A tryptophan lies within a target strand, preceded by an aspartate and followed by an isoleucine, so that aromatic, charged and aliphatic chemistry meet in one short stretch. It belongs to a DUF3298 domain-containing protein from Paenibacillaceae, here paired with a 74-residue minibinder. All structures and effects on binding described below come from computation, not from laboratory measurement.

Target sequence: MTRFLFWGLILALLAGCGKAPFGSGGCGADIDWIDFVKLNDITYNQLSVNSDKADDSQLGKKIGEVRYTLNNHACTDHKSKNGDASYLAVGTPIYEAKGYAATFRVVADHKVYQANGNPHAKTVADLWDIRSRVDRVSLESGYDGSPIGDFKPEAASSLIDAVLELQYVGFEEVYPKIQHESGVFLRIHLKDGTSFRAVYYPKAQAFSAGFFVPAVTGDLIMSERSRIKAAAGL

Starting binder: MKYEPSPFMQDIVAFVENVLERKGLDPDSVVESVEFKDKTITIKFYSREEMKLVRSELFEALTSFPHKIVFYVV

Predicted starting complex, target first:
Amino acid sequence: MTRFLFWGLILALLAGCGKAPFGSGGCGADIDWIDFVKLNDITYNQLSVNSDKADDSQLGKKIGEVRYTLNNHACTDHKSKNGDASYLAVGTPIYEAKGYAATFRVVADHKVYQANGNPHAKTVADLWDIRSRVDRVSLESGYDGSPIGDFKPEAASSLIDAVLELQYVGFEEVYPKIQHESGVFLRIHLKDGTSFRAVYYPKAQAFSAGFFVPAVTGDLIMSERSRIKAAAGL
Amino acid sequence: MKYEPSPFMQDIVAFVENVLERKGLDPDSVVESVEFKDKTITIKFYSREEMKLVRSELFEALTSFPHKIVFYVV
């Protein structure tokens, strides 16, 4: 009788590791993930698949390491936890990106990862460590991401200074309002030559990154958009 | 391809279609569906071969959306 109980427990433990591992439901299919890492409640996406590899001079302090690799293990219903990465191998060290707060950018396996959000951020500056680091802001096509034109330097500076002081509320708070309209696609170019996209939603008066803006900031964006589109014959 | 029509989804789908068309691929023949749920963009492909051809360019085009992106072969 005791031998049957041990065999039953072993079978239950072996069967409890996942959903149906074969078939159409996430585990039985080929899955490809965006390259990300999660640490300290922050999900960081690879900044660009086409960027140059970070070298050792870009490494700050080690702040953690990968504990679980999703690729070839997780199903599509996997709920990400701290220490998860889509492709980084278990044990890969995670470093601060030198010159940036760890809450904004990290480096692992010679790749730069940027925070996608931060549940602990209070202001936009707590998410985007870009104060005094912005070179320019550009408008991109909402159809293909191609550049259309640049904000005037003073308009770019005014936009960045204004948004950094705003309350960060996160994507969940803005999504109910932004989903009803097309975005205005901006690219923020940093002095180090890197860039990232920020999407503004005029009716919602919000960025999908997770914050609302006052009317004066929205007017600045839409005025620059109109000027840039007119200059491009759009 | 199938997706819930909304202006937000139309932005995502526009990037997907553009990447596929630049590769000479018919979006309706390659992609079964695009879904946004639980802060995740899920793109279901009919073929692993075609998914692999476009994956890097799609990830680059879609990284501006502040969420996880998962590609999936039906």

That tryptophan is target Trp33. The binder's third strand pairs with the backbone around it, from Asp30 to Ile34, while the binder's first helix lies against target Tyr143, Phe185 and their neighbours. Each variant is built on and compared with the template, the best design so far. Edits always refer to the binder.

The first variant, p.Glu60Gln with p.Lys68Leu, is predicted to make little difference to affinity. In the second helix, Glu60 hydrogen-bonds to target Ser48 and the backbone of Val49; the neutral glutamine keeps only the packing. On the third strand, Leu68 trades the lysine's marginal contact with target Ile34 for packing on target Phe36. Loss and gain may cancel, or both may be minor.

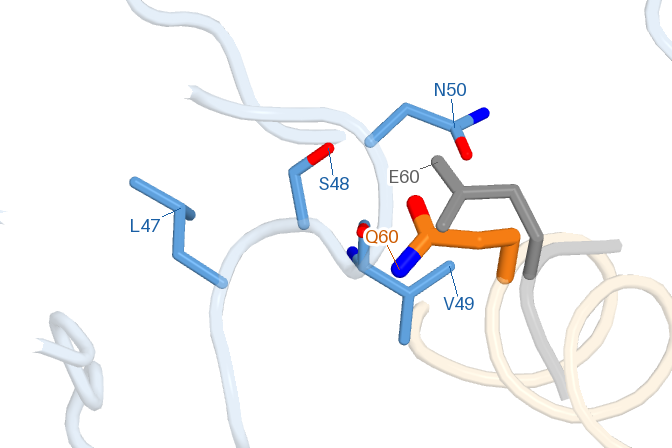
The p.Glu60Gln edit beside target Ser48 and Val49, with the old side chain gray, the new one orange and target residues blue. In every panel, a dashed line is a polar contact in that particular model; some don't hold up in repeat predictions, and the text doesn't count them.

With p.Pro7Thr and p.Tyr72Leu, predicted binding moves sharply downward. Thr7, in the first helix, adds hydrogen bonds to the target backbone from Gln179 to Glu181, but farther along, binder Ala14 and Phe15 lose their packing on target Tyr143. On the third strand, Leu72 keeps the tyrosine's contacts with target Ile31 and Thr76 but not Ala29. Removing the rigid proline may reseat the helix, though neither edit is tested alone.

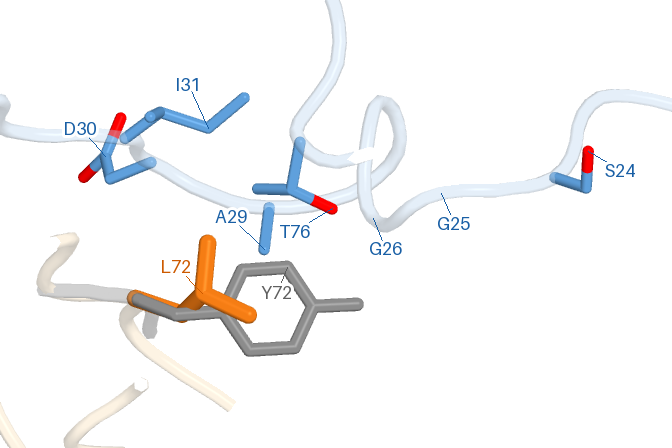
The p.Tyr72Leu edit near target Ala29, Ile31 and Thr76.

In the variant carrying p.Phe8Ser and p.Tyr72Trp, the binder's modelled hold is far weaker. No reliable arrangement of the complex emerges, so there are no new contacts to read. Phe8, in the first helix, normally rests on target Tyr175 and Gln179, a surface serine is too small to cover. The bulkier tryptophan may also contribute.

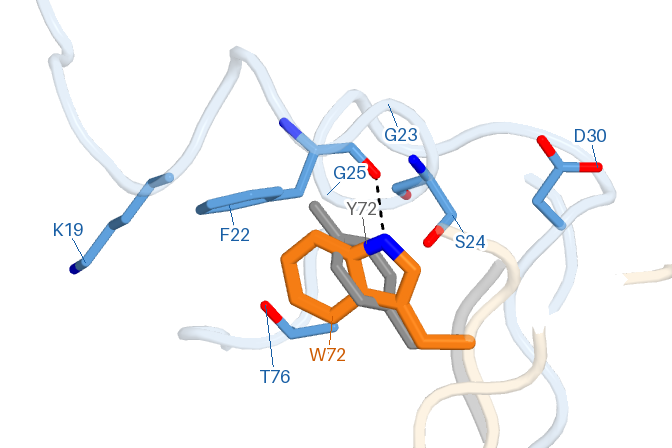
The p.Tyr72Trp edit with target Asp30 and Thr76.

The predicted affinity of the p.Phe59Leu and p.Glu60Tyr variant sinks below the template's. Phe59, in the second helix, spans target Asp32, Trp33 and Ile34, whereas leucine reaches only Ile34. Tyr60 packs on target Val49 without the glutamate's hydrogen bonds, and binder Val73 loses its backbone pairing with target Asp30. Since Gln60 shed the same hydrogen bonds without evident cost, the missing phenyl ring is a plausible cause.

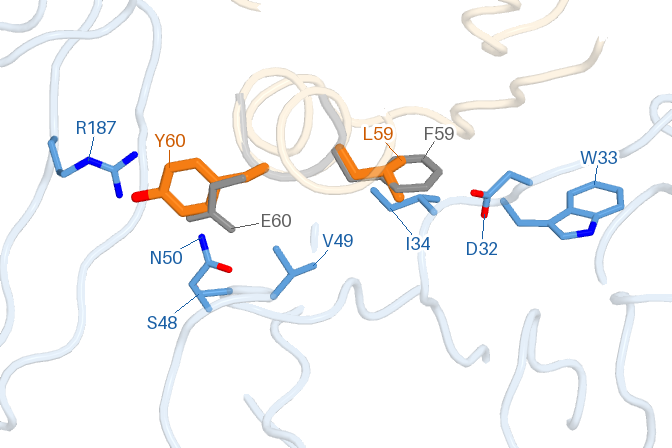
The p.Phe59Leu and p.Glu60Tyr edits with target Asp32, Trp33, Ile34, Ser48 and Val49.

Combining p.Phe15Glu with p.Tyr72Asn brings a large predicted impairment. The model finds no dependable placement for the binder. In the template, Phe15 of the first helix nestles among the target's Gly142 to Gly145 loop, Phe185 and Arg197. A carboxylate there would probably be costly to strip of water and would lie near target Asp144. Asn72 also gives up a broad packing surface.

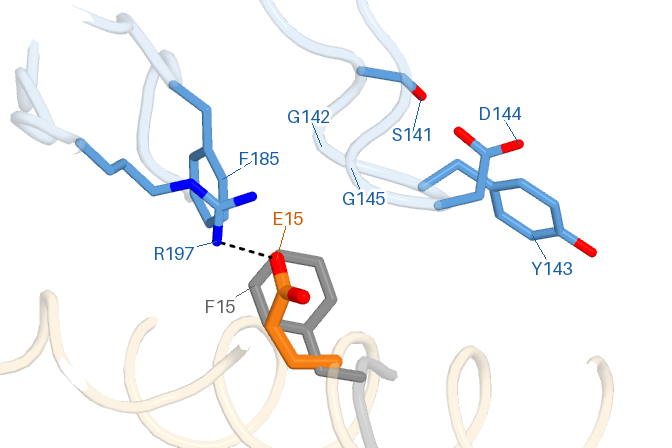
The p.Phe15Glu edit amid target Gly142 to Gly145, Phe185 and Arg197.

For p.Phe8Thr with p.Val73Ala, the model flags a large possible loss of affinity. The complex again cannot be placed with confidence. Val73 packs on and pairs with target Asp30, and alanine is both smaller and less suited to a strand. Still, a second small polar replacement of Phe8 with the same result suggests that the ring against target Tyr175 matters.

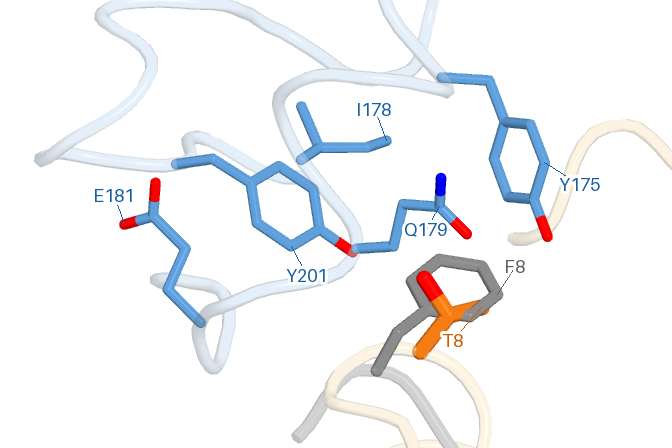
The p.Phe8Thr edit beside target Tyr175 and Gln179.

For p.Pro7Ala with p.Asn18Met, the direction of predicted binding is steeply down. Ala7 keeps its packing on target His180 and Glu181 and adds a backbone hydrogen bond to Gln179. Met18, later in that helix, packs on target Asp144 as asparagine did, and binder Arg22 gains a salt bridge to it. However, binder Phe8, Asp11 and Phe15 lose contact with target Gln179, Ser182 and Gly142, respectively, again hinting at a shifted helix.

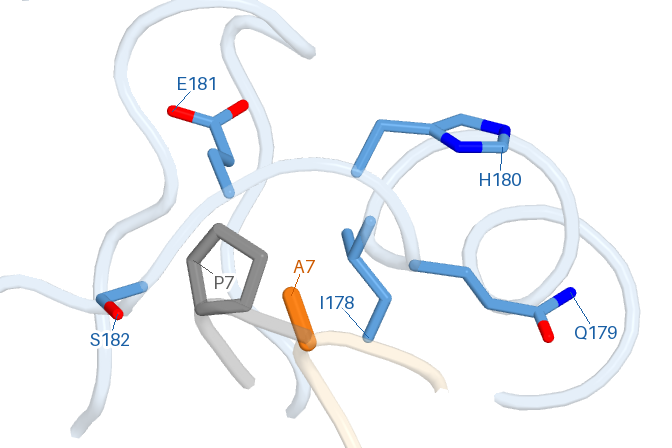
The p.Pro7Ala edit near target Gln179, His180 and Glu181.

With p.Ile69Leu and p.Tyr72Ile, the binder's computed hold is stronger. Leu69, on the third strand, preserves the backbone pairing and packing with target Ile34, which binder Thr63 now also touches. Ile72 retains only target Thr76 among the tyrosine's partners. The contacts do not readily explain the gain, although isoleucine's branched side chain generally suits strands. Both edits enter the template.

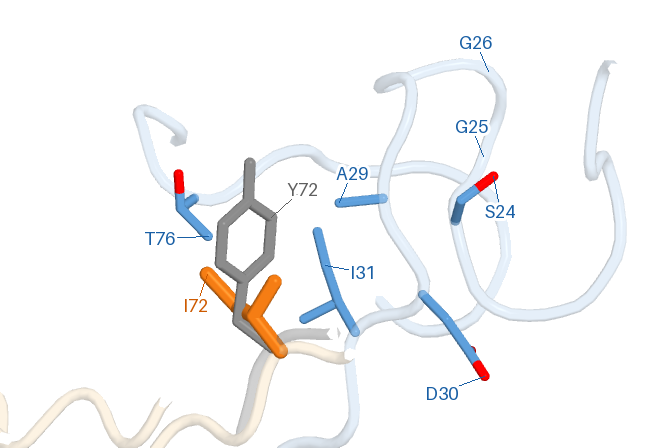
The p.Tyr72Ile edit near target Ala29, Ile31 and Thr76.

The p.Asp11Asn and p.Phe71Gln variant is expected to fall below this new template in affinity. In the first helix, Asn11 keeps the aspartate's contacts and adds a hydrogen bond to the backbone of target Gly142. On the third strand, Gln71 leaves target Asp32 for Thr76, and binder Leu69 leaves target Ile34 for Trp33 and Phe36. Both lose their backbone pairing, so a slipped strand is the likelier explanation.

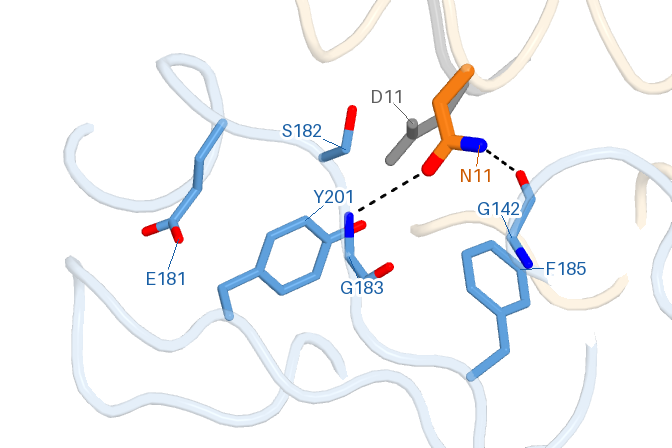
The p.Asp11Asn edit among target Gly142, Ser182, Gly183 and Phe185.

Together, p.Met51Arg and p.Phe71Leu give a predicted improvement. Met51, in the second helix, only grazes target Asp32; arginine forms salt bridges with both Asp30 and Asp32 and hydrogen-bonds to the Asp30 backbone. Leu71 keeps the pairing with Asp32, and binder Val70 and Ile72 settle on target Ile31, though some packing elsewhere is lost. Charge complementarity is an attractive explanation, but Leu71 may share the credit. Both edits are carried forward.

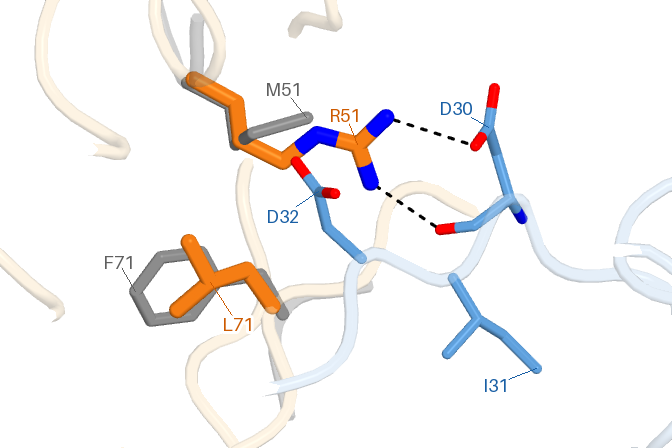
The p.Met51Arg and p.Phe71Leu edits against target Asp30, Ile31 and Asp32.

The model flags p.Pro7Lys with p.Thr63Ser as a possible loss of affinity. Lys7 packs on target His180 and Glu181 as proline does, without gaining a salt bridge. In the second helix, Ser63 drops the threonine's hydrogen bond to the backbone of target Gln46. Binder Phe15 also parts from target Tyr143, and binder Lys68 from target Ser80, so either edit could be responsible.

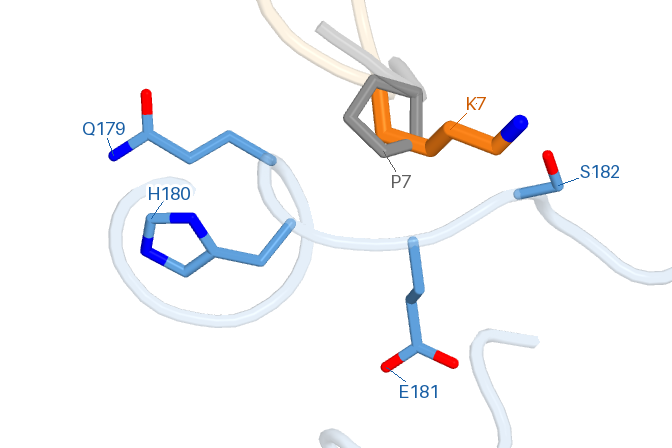
The p.Pro7Lys edit beside target His180 and Glu181.

With p.Ala14Glu and p.Arg22Ser, both in the first helix, predicted binding moves in neither direction. Glu14 packs on target Tyr143 just as alanine does, and Ser22 gives up only a faint contact with target Asp144. Both positions seem to lie at a tolerant rim of the interface. The template stays.

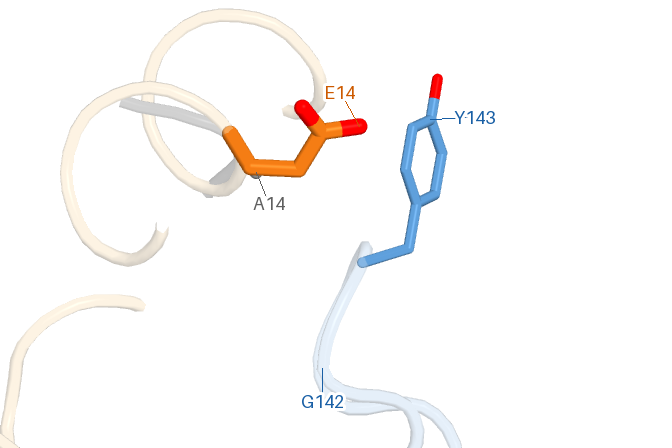
The p.Ala14Glu edit next to target Gly142 and Tyr143.

When p.Arg22Ser is paired with p.Ser64Val, the modelled hold is essentially unchanged. Ser22 again makes no lasting contact. In the loop after the second helix, Val64 exchanges the serine's hydrogen bond to target Arg197 for added packing on Phe185. Binder Glu60 gains a backbone hydrogen bond to Arg197, while binder Ala14 and Phe15 lose some packing. The trade appears even, and the template is retained.

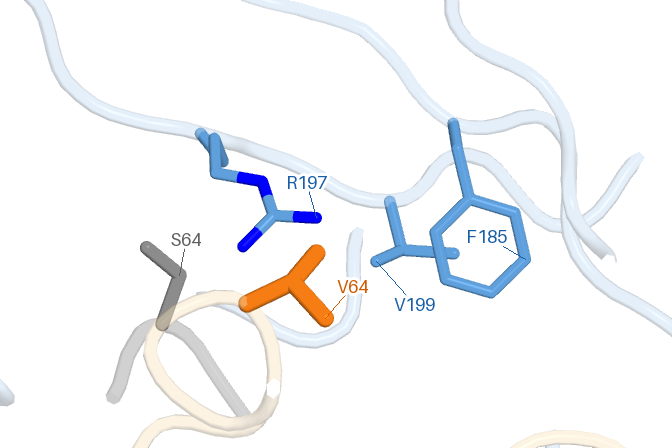
The p.Ser64Val edit with target Phe185 and Arg197.

Predicted affinity for p.Glu60Leu with p.Leu71Phe drops below the template's. Leu60 cannot make the glutamate's hydrogen bonds and only brushes target Val49 and Arg197. The restored Phe71 still pairs with target Asp32, but binder Val70 loses target Ile31. This is consistent with leucine suiting position 71 better, or with position 60 preferring a flexible polar side chain.

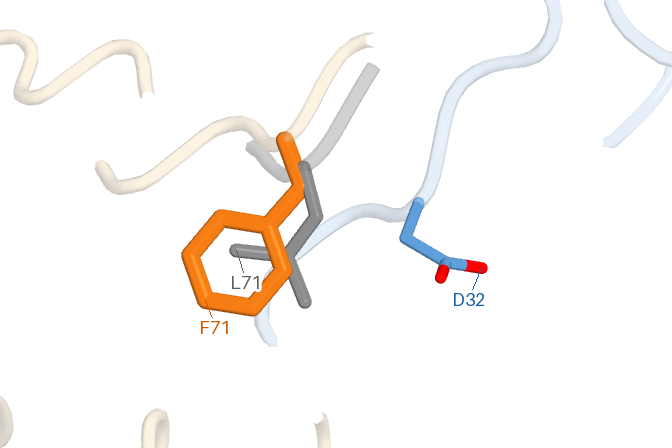
The p.Leu71Phe edit against target Asp32.

The pair p.Ser6Asn and p.Asp11Ile produces a severe predicted impairment. Ser6, just before the first helix, has only a slight contact with target Gln179, which asparagine loses. Ile11 forfeits the hydrogen bond to the backbone of target Gly183 and the packing on Ser182 and Phe185, while binder Ala14 and Asn18 leave target Tyr143. Because Asn11 kept those local contacts, a polar group here probably helps seat the helix.

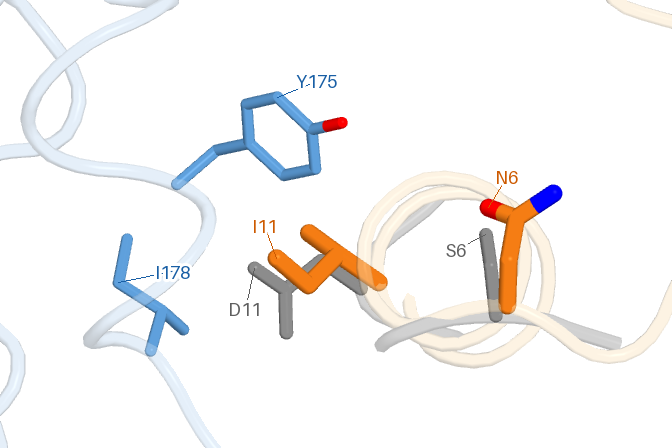
The p.Asp11Ile and p.Ser6Asn edits with target Tyr175 and Ile178, the old binder overlaid on the new pose.

The best design overall carries p.Met51Arg, p.Ile69Leu, p.Phe71Leu and p.Tyr72Ile. It is predicted to bind better than the starting binder, with a confidently modelled interface.

Final binder: MKYEPSPFMQDIVAFVENVLERKGLDPDSVVESVEFKDKTITIKFYSREERKLVRSELFEALTSFPHKLVLIVV

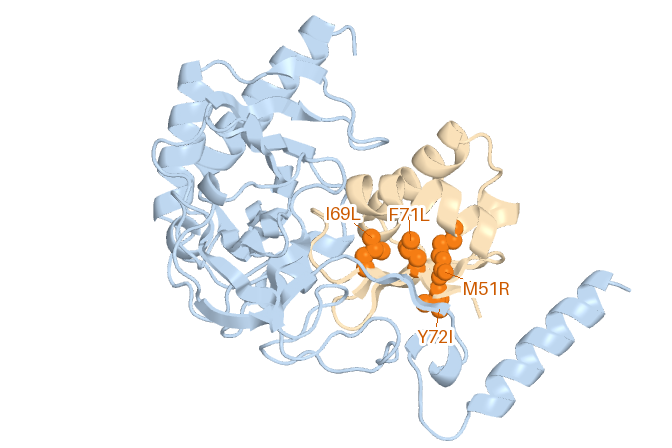
The final complex, with the target pale blue, the binder pale orange and the side chains that differ from the start as orange spheres.

Because every variant carries two edits, preferences at single positions remain inferences. The predictions favor a binder strand that stays paired with target Asp30, Asp32 and Ile34, using aliphatic side chains at binder positions 69 to 73. They favor arginines at 48, 51 and 55 facing those two aspartates, and Phe59 lying across target Trp33. In the first helix, they favor Pro7, aromatic rings at 8 and 15 against target Tyr175 and Phe185, and a polar residue at 11 that reaches the backbone of target Gly183. Binder positions 14, 22 and 64 appear more forgiving. The changes to avoid are shrinking or charging the aromatic anchors, replacing the proline, placing hydrophobic side chains at 11 or 60, and gaining a local hydrogen bond at the expense of helix packing or strand pairing.